Designing an antibody against AlpA

How does an antibody grip a surface where small nonpolar side chains lie among charges of both signs? Covering the nonpolar parts releases water favorably, but each charge buried along the way needs a new partner. That is the problem posed by this site on AlpA, the prophage CP4-57 regulatory protein.

Here is the target: MGAHEIRERLGGVSRQRAYQITSRPDFPPPVANLAQGKIWHAKDVEAWMIAHDRPLTDTRPLPR

And here is our starting antibody Fv: VH: EVQLVESGGGLVQPGGSLRLSCAASGFTVSDNLIHWVRQAPGKGLEWVARIDTGEDDTRYADSVKGRFTISADTSKNTAYLQMNSLRAEDTAVYYCAKPNLRPRLPSFDVWGQGTLVTVSS VL: DIQMTQSPSSLSASVGDRVTITCRASQDISYDDLNFFAWYQQKPGKAPKLLIYWGTSLYSGVPSRFSGSGSGTDFTLTISSLQPEDFATYYCQQYFRAPRTFGQGTKVEIK

Computed backbone of the complex, before any changes:
């Protein structure tokens, strides 16, 4: 998943806030760096969310 | 050296308010999670609340929802638990605790010494 | 909420004994082969101390006589040879889903 999907999974946070979160030492490392940005394994992000007491159902769709 | 130090406990009447502080040293509160866990006298441990960095997300146990507010002041490297509408069942030792950032360890590896809150008429 | 049930509630043992404590979660607390489960030790008047995390991983500085086993819903703490400093209350915890919940505790006493 990319930064847009992470923003949605975190409840619709801003791009700036998602950048802060994904830059934390305890956030899982990306598995790829593409021209459009970093890519993470969905399961790694979901395990991180569980460990941070964030429900997996807290997803908020964002406009494109 | 990583430490958490609670303060602000005391005796208060039912319906009263109290603010607990959790002063952090050896790490930055804004880069971490702070939890509150309480223990009634002679009883087990009960998770109360946690704050995620930058106050963007807070979670509460149902028993305290609407009465307690967790917050943080990054300039003081301190987390707070504002407790309102206190009840006798809120009587406990209150601990602040944190997970470890490295390695990724969501269990509580650092705890404060605890502060006693007594709610009685 | 996820209930954590410890057994026994208390036990009496002698120095040198092997001690086992069990904890059952009311639902599976695993995800992606990780068990979101910890063991803590608490002595009177002190904060809890972390012993075991991820179900089986020994926390830094914890003596090797402590071990954790199990997965999914059933977990065990073992003390291979009980020492005088191990007389304490032990708590299990799940951190799979908020609210994080603890077992009721197991008090280990001198026989």
């Amino acid at each position: 998943m990319g930064a847009h999907e992470i923003r949605e999974r975190l409840g619709g946070v801003s791009r700036q806030r998602a950048y802060q979160i994904t830059s934390r030492p305890d956030f899982p490392p990306p598995v790829a760096n593409l021209a459009q940005g970093k890519i993470w394994h969905a399961k790694d992000v979901e395990a991180w969310m569980i460990a941070h007491d964030r429900p997996l159902t807290d997803t908020r769709p964002l406009p494109r | 050296e990583v430490q958490l130090v609670e303060s602000g406990g005391g005796l208060v009447q039912p319906g009263g308010s109290l603010r607990l502080s959790c002063a952090a040293s050896g790490f930055t509160v804004s880069d971490n999670l702070i939890h509150w866990v309480r223990q009634a006298p002679g009883k087990g441990l009960e998770w109360v609340a946690r704050i995620d960095t930058g106050e963007d997300d807070t979670r509460y146990a149902d028993s305290v929802k609407g009465r307690f507010t967790i917050s943080a002041d990054t300039s003081k490297n301190t987390a707070y638990l504002q407790m309102n509408s206190l009840r006798a069942e809120d009587t406990a030792v209150y601990y602040c605790a944190k997970p470890n950032l490295r390695p990724r360890l969501p269990s509580f590896d650092v705890w404060g010494q605890g502060t006693l809150v007594t709610v009685s008429s | 909420d996820i209930q954590m049930t410890q057994s026994p509630s208390s036990l009496s043992a002698s120095v040198g004994d092997r001690v086992t404590i069990t904890c059952r979660a009311s639902q599976d607390i695993s995800y992606d082969d990780l068990n979101f489960f910890a063991w803590y030790q608490q002595k009177p008047g002190k904060a809890p101390k972390l012993l075991i995390y991820w179900g089986t991983s020994l926390y830094s500085g914890v003596p090797s006589r402590f071990s954790g086993s199990g997965s999914g819903t059933d977990f065990t703490l073992t003390i291979s040879s009980l020492q005088p400093e191990d007389f304490a209350t032990y708590y299990c915890q799940q951190y799979f889903r908020a609210p994080r919940t603890f077992g009721q505790g197991t008090k280990v006493e001198i026989k």

Every structure and outcome I describe is computed, with no experimental confirmation. H: and L: mark the binder's heavy and light chains, each numbered sequentially, and unprefixed residues belong to the target. Each round is compared with the parent sequence, the best design so far.

1. The sequence containing glycine in place of H:Arg50 and tryptophan in place of both H:Asp52 and H:Arg59 is predicted to bind more loosely. These mutations remove three charges from CDR-H2. Neither design has a reliable placement on the target, so contacts cannot explain the difference.

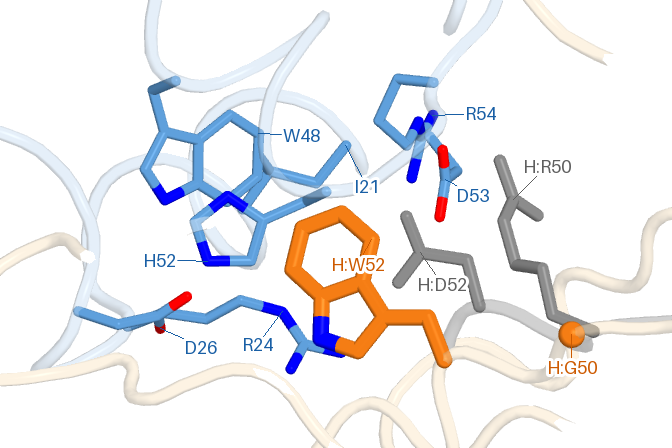
Tryptophan at H:52 and glycine at H:50 near Arg24, His52 and Asp53, with old side chains gray, new ones orange and target residues blue. Here and below, any dashes link polar atoms that lie close in one sampled model; some don't hold up in repeat predictions, and the text doesn't count them.

2. If I had to sum up the prediction for phenylalanine in place of H:Arg104 in a word, it'd be better. A credible pose appears, with this CDR-H3 ring against Asp26, Trp48, Ala51 and His52. That partly nonpolar patch may prefer an uncharged side chain to arginine. This becomes the parent sequence.

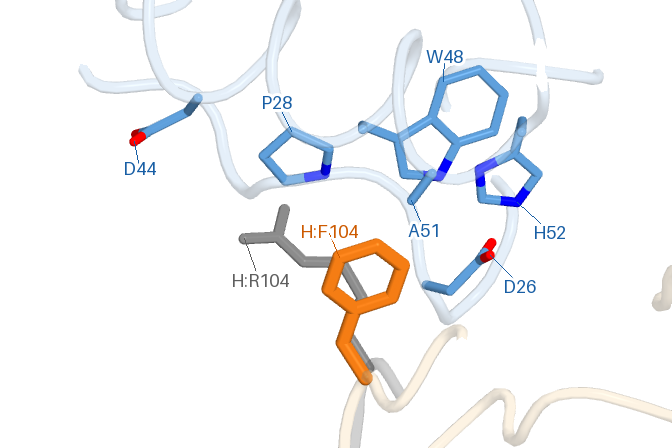
Phenylalanine at H:104 with Asp26, Trp48, Ala51 and His52.

3. The model suggests that glutamate in place of H:Asp31, tyrosine in place of H:Arg50, valine in place of L:Phe36 and arginine in place of L:Ala98 leave affinity far lower than before. In the parent, H:Arg50 forms a salt bridge with Asp53, and L:Phe36 covers Ala47, Ile50 and Ala51. Losing either could explain why the variant finds no clear pose.

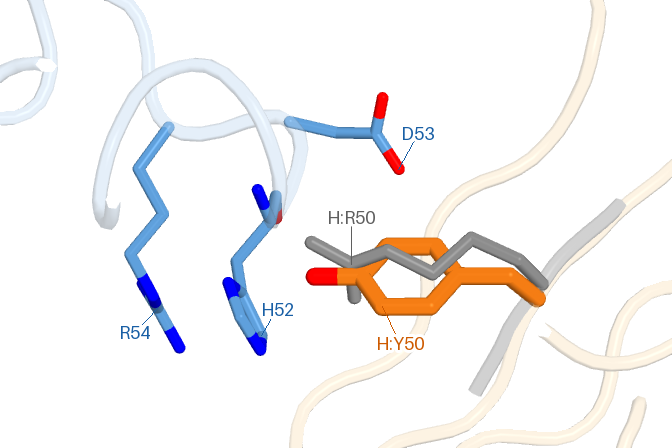
Tyrosine at H:50, overlaid on the parent's pose, with His52, Asp53 and Arg54.

4. Put glutamate in place of H:Gly54 and tyrosine in place of L:Phe96, and predicted affinity decreases. The glycine only grazes Arg24, while the phenylalanine rests on Ile50. A hydroxyl may be unwelcome beside that nonpolar residue, but the new pose is uncertain and neither mutation is tested alone.

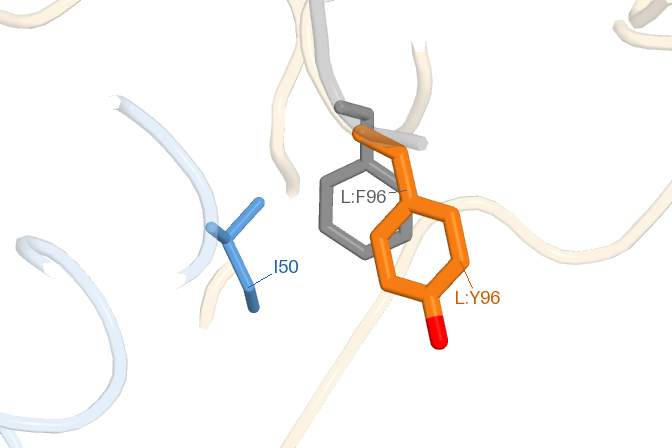
Tyrosine at L:96 beside Ile50.

5. The sequence containing threonine in place of H:Asp52, glutamate in place of H:Asp57, serine in place of H:Phe104 and tyrosine in place of L:Arg97 is predicted to bind about as tightly. The aspartates' salt bridges to Arg24 and Arg54 go, as does the ring's packing. The binder shifts, and H:Arg102 gains a hydrogen bond to the Phe27 backbone, perhaps compensating. So the ring is dispensable in this combination, but we keep the parent.

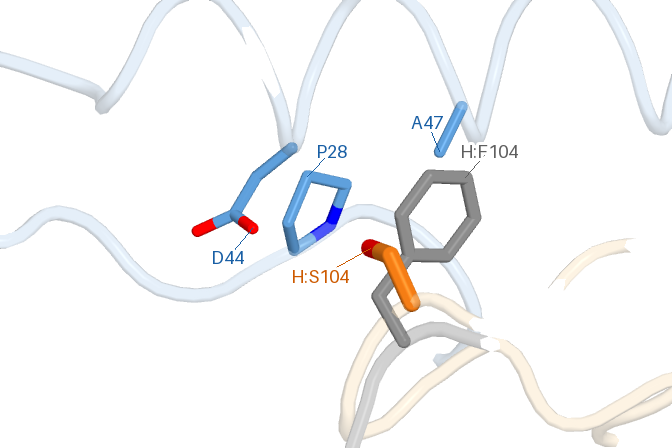
Serine at H:104 with Pro28, Asp44 and Ala47, the parent overlaid on the new pose.

6. My summary of the prediction for isoleucine in place of H:Glu55, glycine in place of L:Leu34 and proline in place of L:Arg100 is far worse. In the parent, H:Glu55 pairs with Arg54, and L:Arg100 holds both Asp53 and the Ala51 backbone. The replacements cannot form those bonds, and no dependable pose emerges.

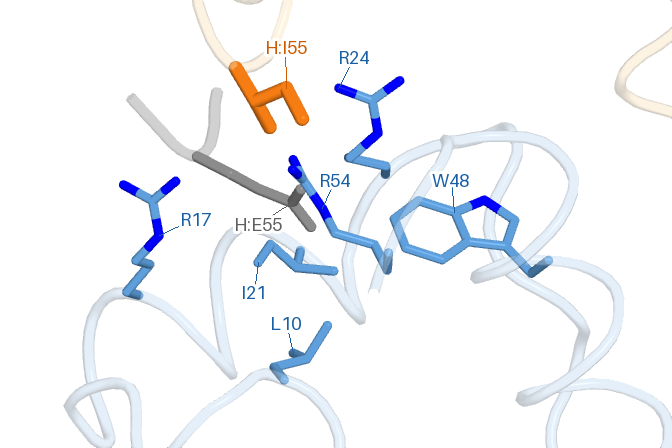
Isoleucine at H:55 with Arg17, Arg24 and Arg54.

7. The model suggests that histidine in place of L:Tyr31 leaves affinity about where it was. This CDR-L1 position gives up Lys43 and Ala47, gains Leu56 and hydrogen-bonds to Glu46. But L:Asp32 now sits near Glu46, and their repulsion may offset the gain. The parent stays.

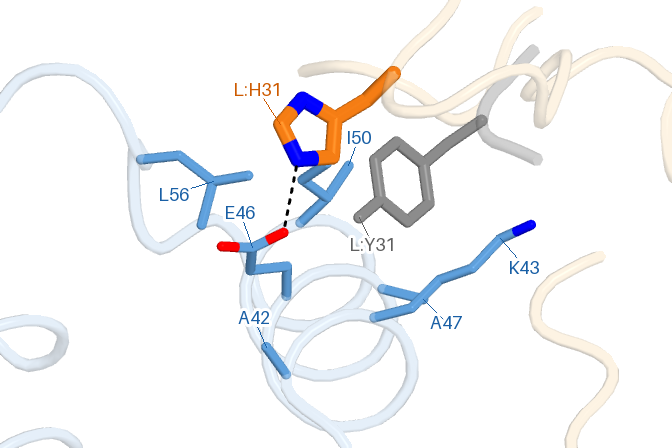
Histidine at L:31 with Glu46, Ile50 and Leu56.

8. With tyrosine in place of both H:Arg50 and H:Arg102, glutamate in place of H:Asp56 and isoleucine in place of H:Phe104, predicted affinity falls sharply. The pose becomes unreliable. Again H:Arg50 loses the charge that pairs with Asp53, although the residues touching Pro25 and Trp48 change too.

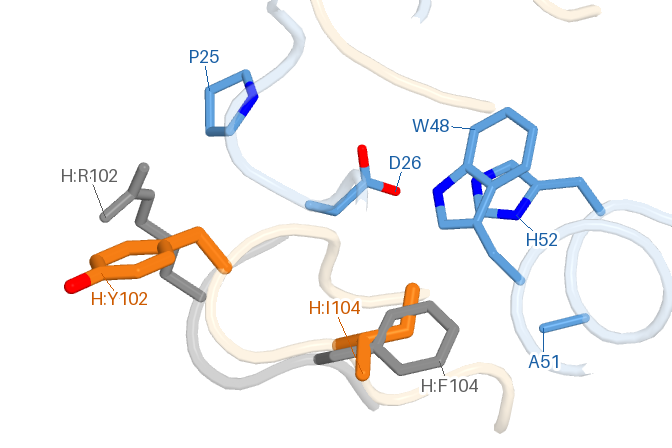
Isoleucine at H:104 and tyrosine at H:102, overlaid on the parent's pose, with Pro25, Trp48 and Ala51.

9. The sequence containing tryptophan in place of H:Glu55, asparagine in place of H:Arg102, leucine in place of L:Phe36 and glutamate in place of L:Arg97 is predicted to bind far more loosely. It has no convincing placement. Removing the salt bridge to Arg54 and the ring over Ala47 and Ile50 are both plausible causes.

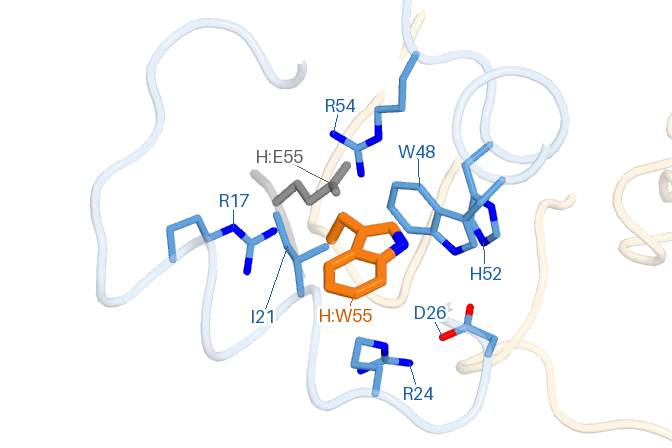
Tryptophan at H:55 with Arg17, Arg24 and Arg54.

10. For phenylalanine in place of H:Leu33, isoleucine in place of H:Asp52 and lysine in place of L:Phe96, I'd sum up the prediction as much worse. The original residues meet His52, Arg24 and Ile50, respectively. Crowding, a lost salt bridge or a charge against nonpolar surface could each hurt, but without a trustworthy pose I can't say which.

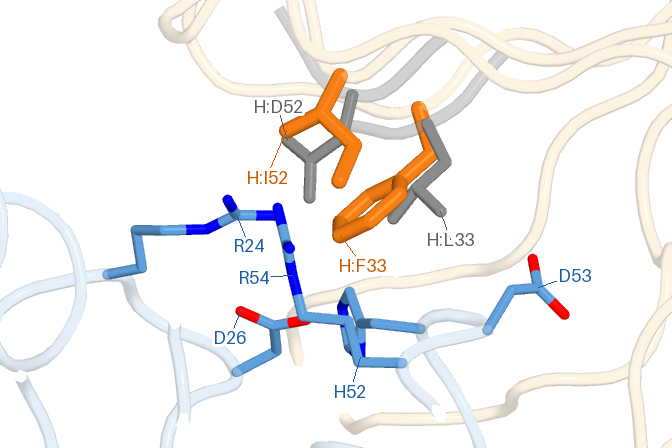
Phenylalanine at H:33 and isoleucine at H:52, overlaid on the parent's pose, with Arg24 and His52.

11. The model suggests that glutamate in place of H:Arg102 leaves affinity lower than before. The arginine leans on Pro25, and with glutamate the pose is unresolved. Repulsion from nearby Asp26 is possible, though the Pro25 contact alone doesn't explain the result.

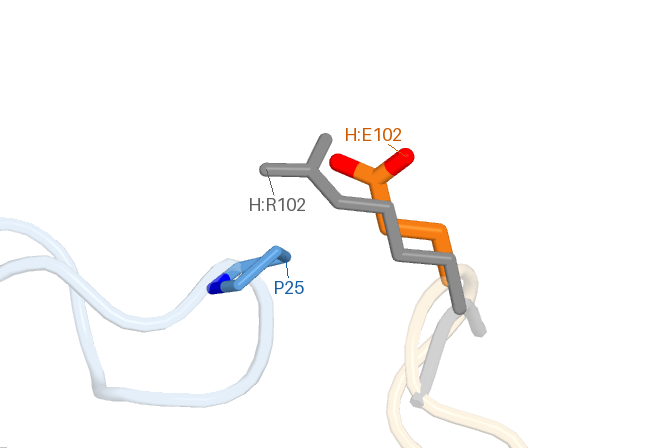
Glutamate at H:102 beside Pro25.

12. Put asparagine in place of H:Asp31, isoleucine in place of H:Leu105, histidine in place of L:Tyr31 and serine in place of L:Ala98, and predicted affinity increases. Where alanine simply touches Asp53, the CDR-L3 serine adds hydrogen bonding. H:Asn31 settles on Pro25, L:His31 bonds to Glu46, and H:Ile105 makes no lasting contact. Since the histidine alone is neutral, I suspect the serine helps, though it isn't isolated. All four carry forward.

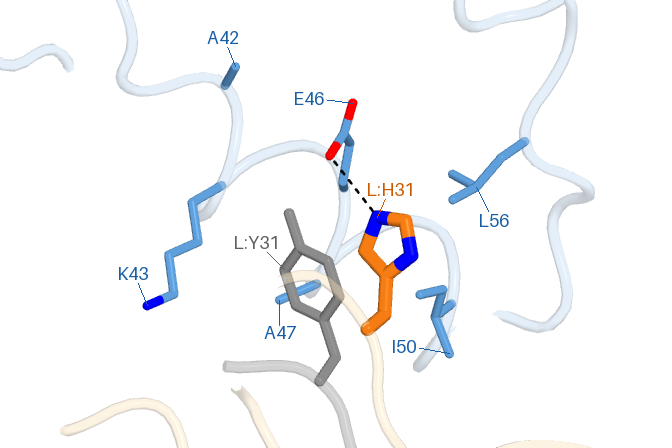
Histidine at L:31 with Lys43, Glu46, Ile50 and Leu56.

13. The sequence containing histidine in place of H:Pro106 and asparagine in place of L:Asp32 is predicted to bind more tightly. The neutral amide keeps the contact with Lys43 and turns a like-charge encounter with Glu46 into a hydrogen bond. H:His106 reaches Trp48 as well as Ala51. Either may contribute, and both join the parent sequence.

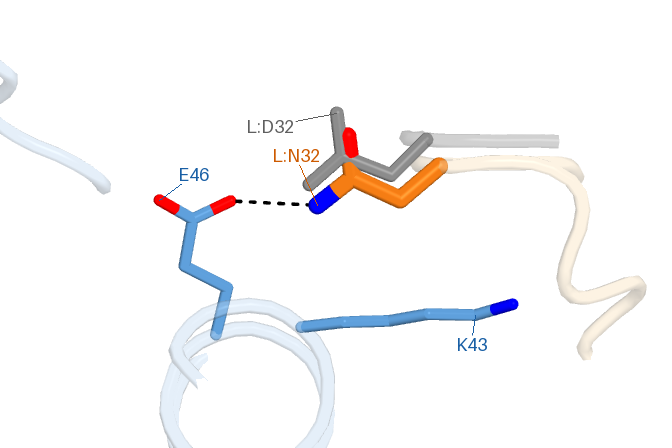
Asparagine at L:32 with Lys43 and Glu46.

14. In a word, the prediction for proline in place of H:Thr53, glutamate in place of H:Gly54 and serine in place of H:Pro103 is better. The pose moves, and H:54 trades a backbone hydrogen bond with Arg17 for contact with Arg24, where an acid plausibly suits the positive surroundings. The other two have no stable target contact but may reshape their loops. The same glutamate appears in round 4, so its company seems to matter. We keep all three.

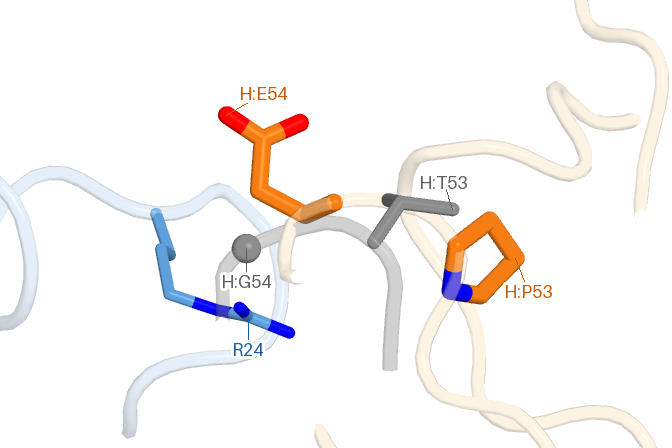
Glutamate at H:54 and proline at H:53 with Arg24.

15. The model suggests that tyrosine in place of H:Asn31 leaves affinity essentially unchanged. Both side chains lie against Pro25, and the larger ring finds no further partner. The asparagine stays.

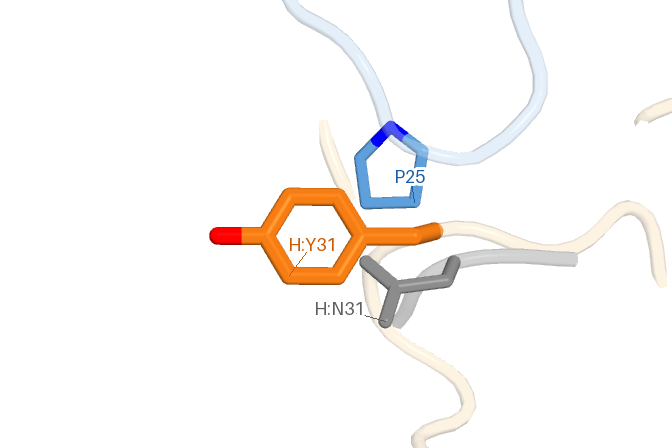
Tyrosine at H:31 beside Pro25.

16. With lysine in place of H:Leu101, predicted affinity decreases relative to the parent. Leucine spans Asp26 and Ala51, whereas lysine meets Pro25 in a shifted pose. H:Leu33 also loses Ala51, and H:Asp52 loses its packing with His52. A new salt bridge from H:Glu54 to Arg24 apparently cannot repay those losses.

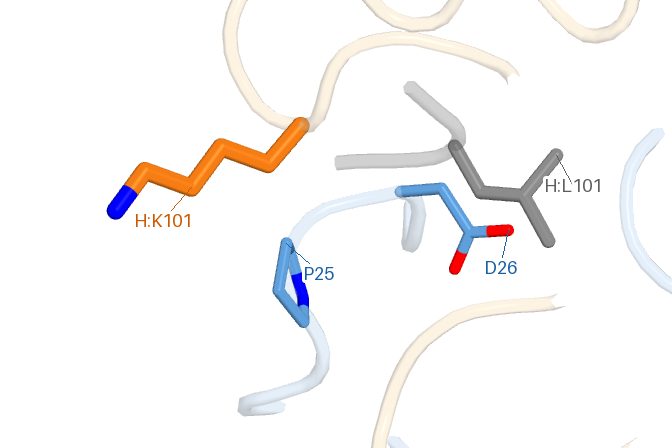
Lysine at H:101 with Pro25 and Asp26, the parent overlaid on the new pose.

17. The sequence containing isoleucine in place of H:His106 and tyrosine in place of L:His31 is predicted to bind more loosely. Isoleucine adds contact with Ala51, but tyrosine gives up Leu56 and the hydrogen bond to Glu46. L:Ser98 and L:Arg100 also lose hydrogen bonding, so polar losses may outweigh the added packing. Neither mutation is kept.

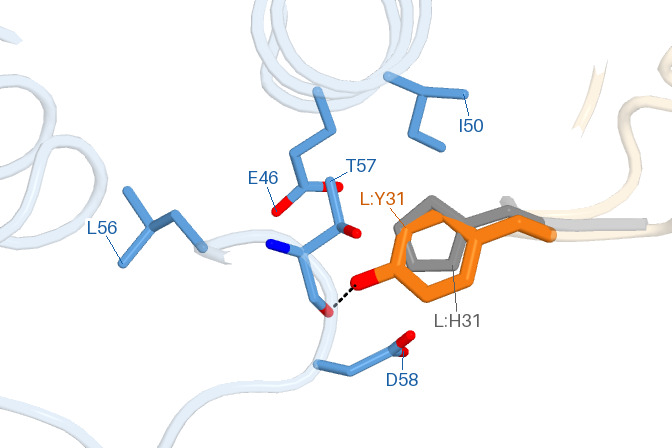
Tyrosine at L:31 with Glu46, Ile50 and Leu56.

The best design is the one from round 14, predicted to bind far better than the start, with moderate confidence in its interface.

Its sequence is: VH: EVQLVESGGGLVQPGGSLRLSCAASGFTVSNNLIHWVRQAPGKGLEWVARIDPEEDDTRYADSVKGRFTISADTSKNTAYLQMNSLRAEDTAVYYCAKPNLRSFIHSFDVWGQGTLVTVSS VL: DIQMTQSPSSLSASVGDRVTITCRASQDISHNDLNFFAWYQQKPGKAPKLLIYWGTSLYSGVPSRFSGSGSGTDFTLTISSLQPEDFATYYCQQYFRSPRTFGQGTKVEIK

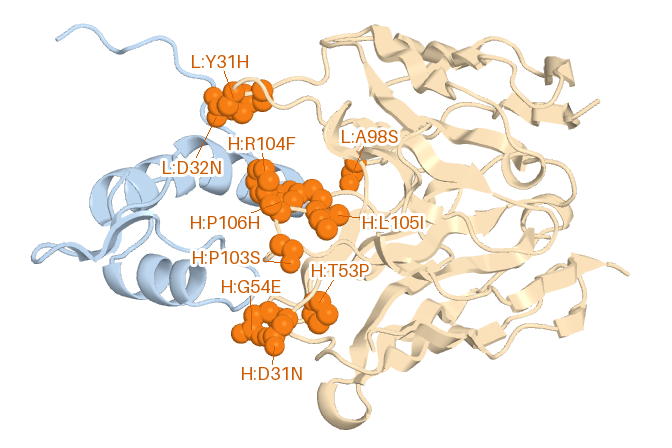
The final complex, with the target pale blue, the binder pale orange and the mutated side chains as orange spheres.

So what does this target want? The predictions favor nonpolar cover for the helix face of Ala47, Ile50 and Ala51, supplied by L:Phe36, L:Phe96, H:Leu33, H:Leu101 and H:Phe104, although that last ring can be traded for other contacts.

Around that patch, they favor matched polar partners. Asp53 takes the positive charges of H:Arg50 and L:Arg100 and the hydroxyl of L:Ser98. Glu46 takes hydrogen-bond donors, L:His31 and L:Asn32. The basic patch of Arg17 and Arg24 takes acids, H:Asp52 and H:Glu55, while H:Arg102 holds the Phe27 backbone.

The clearest things to avoid, from single mutations, are arginine at H:104, glutamate at H:102 and lysine at H:101. More tentatively, because those mutations come in groups, the predictions discourage leaving an acid beside Glu46, removing the arginines around Asp53, or replacing H:Glu55 or the light chain's two contacting phenylalanines.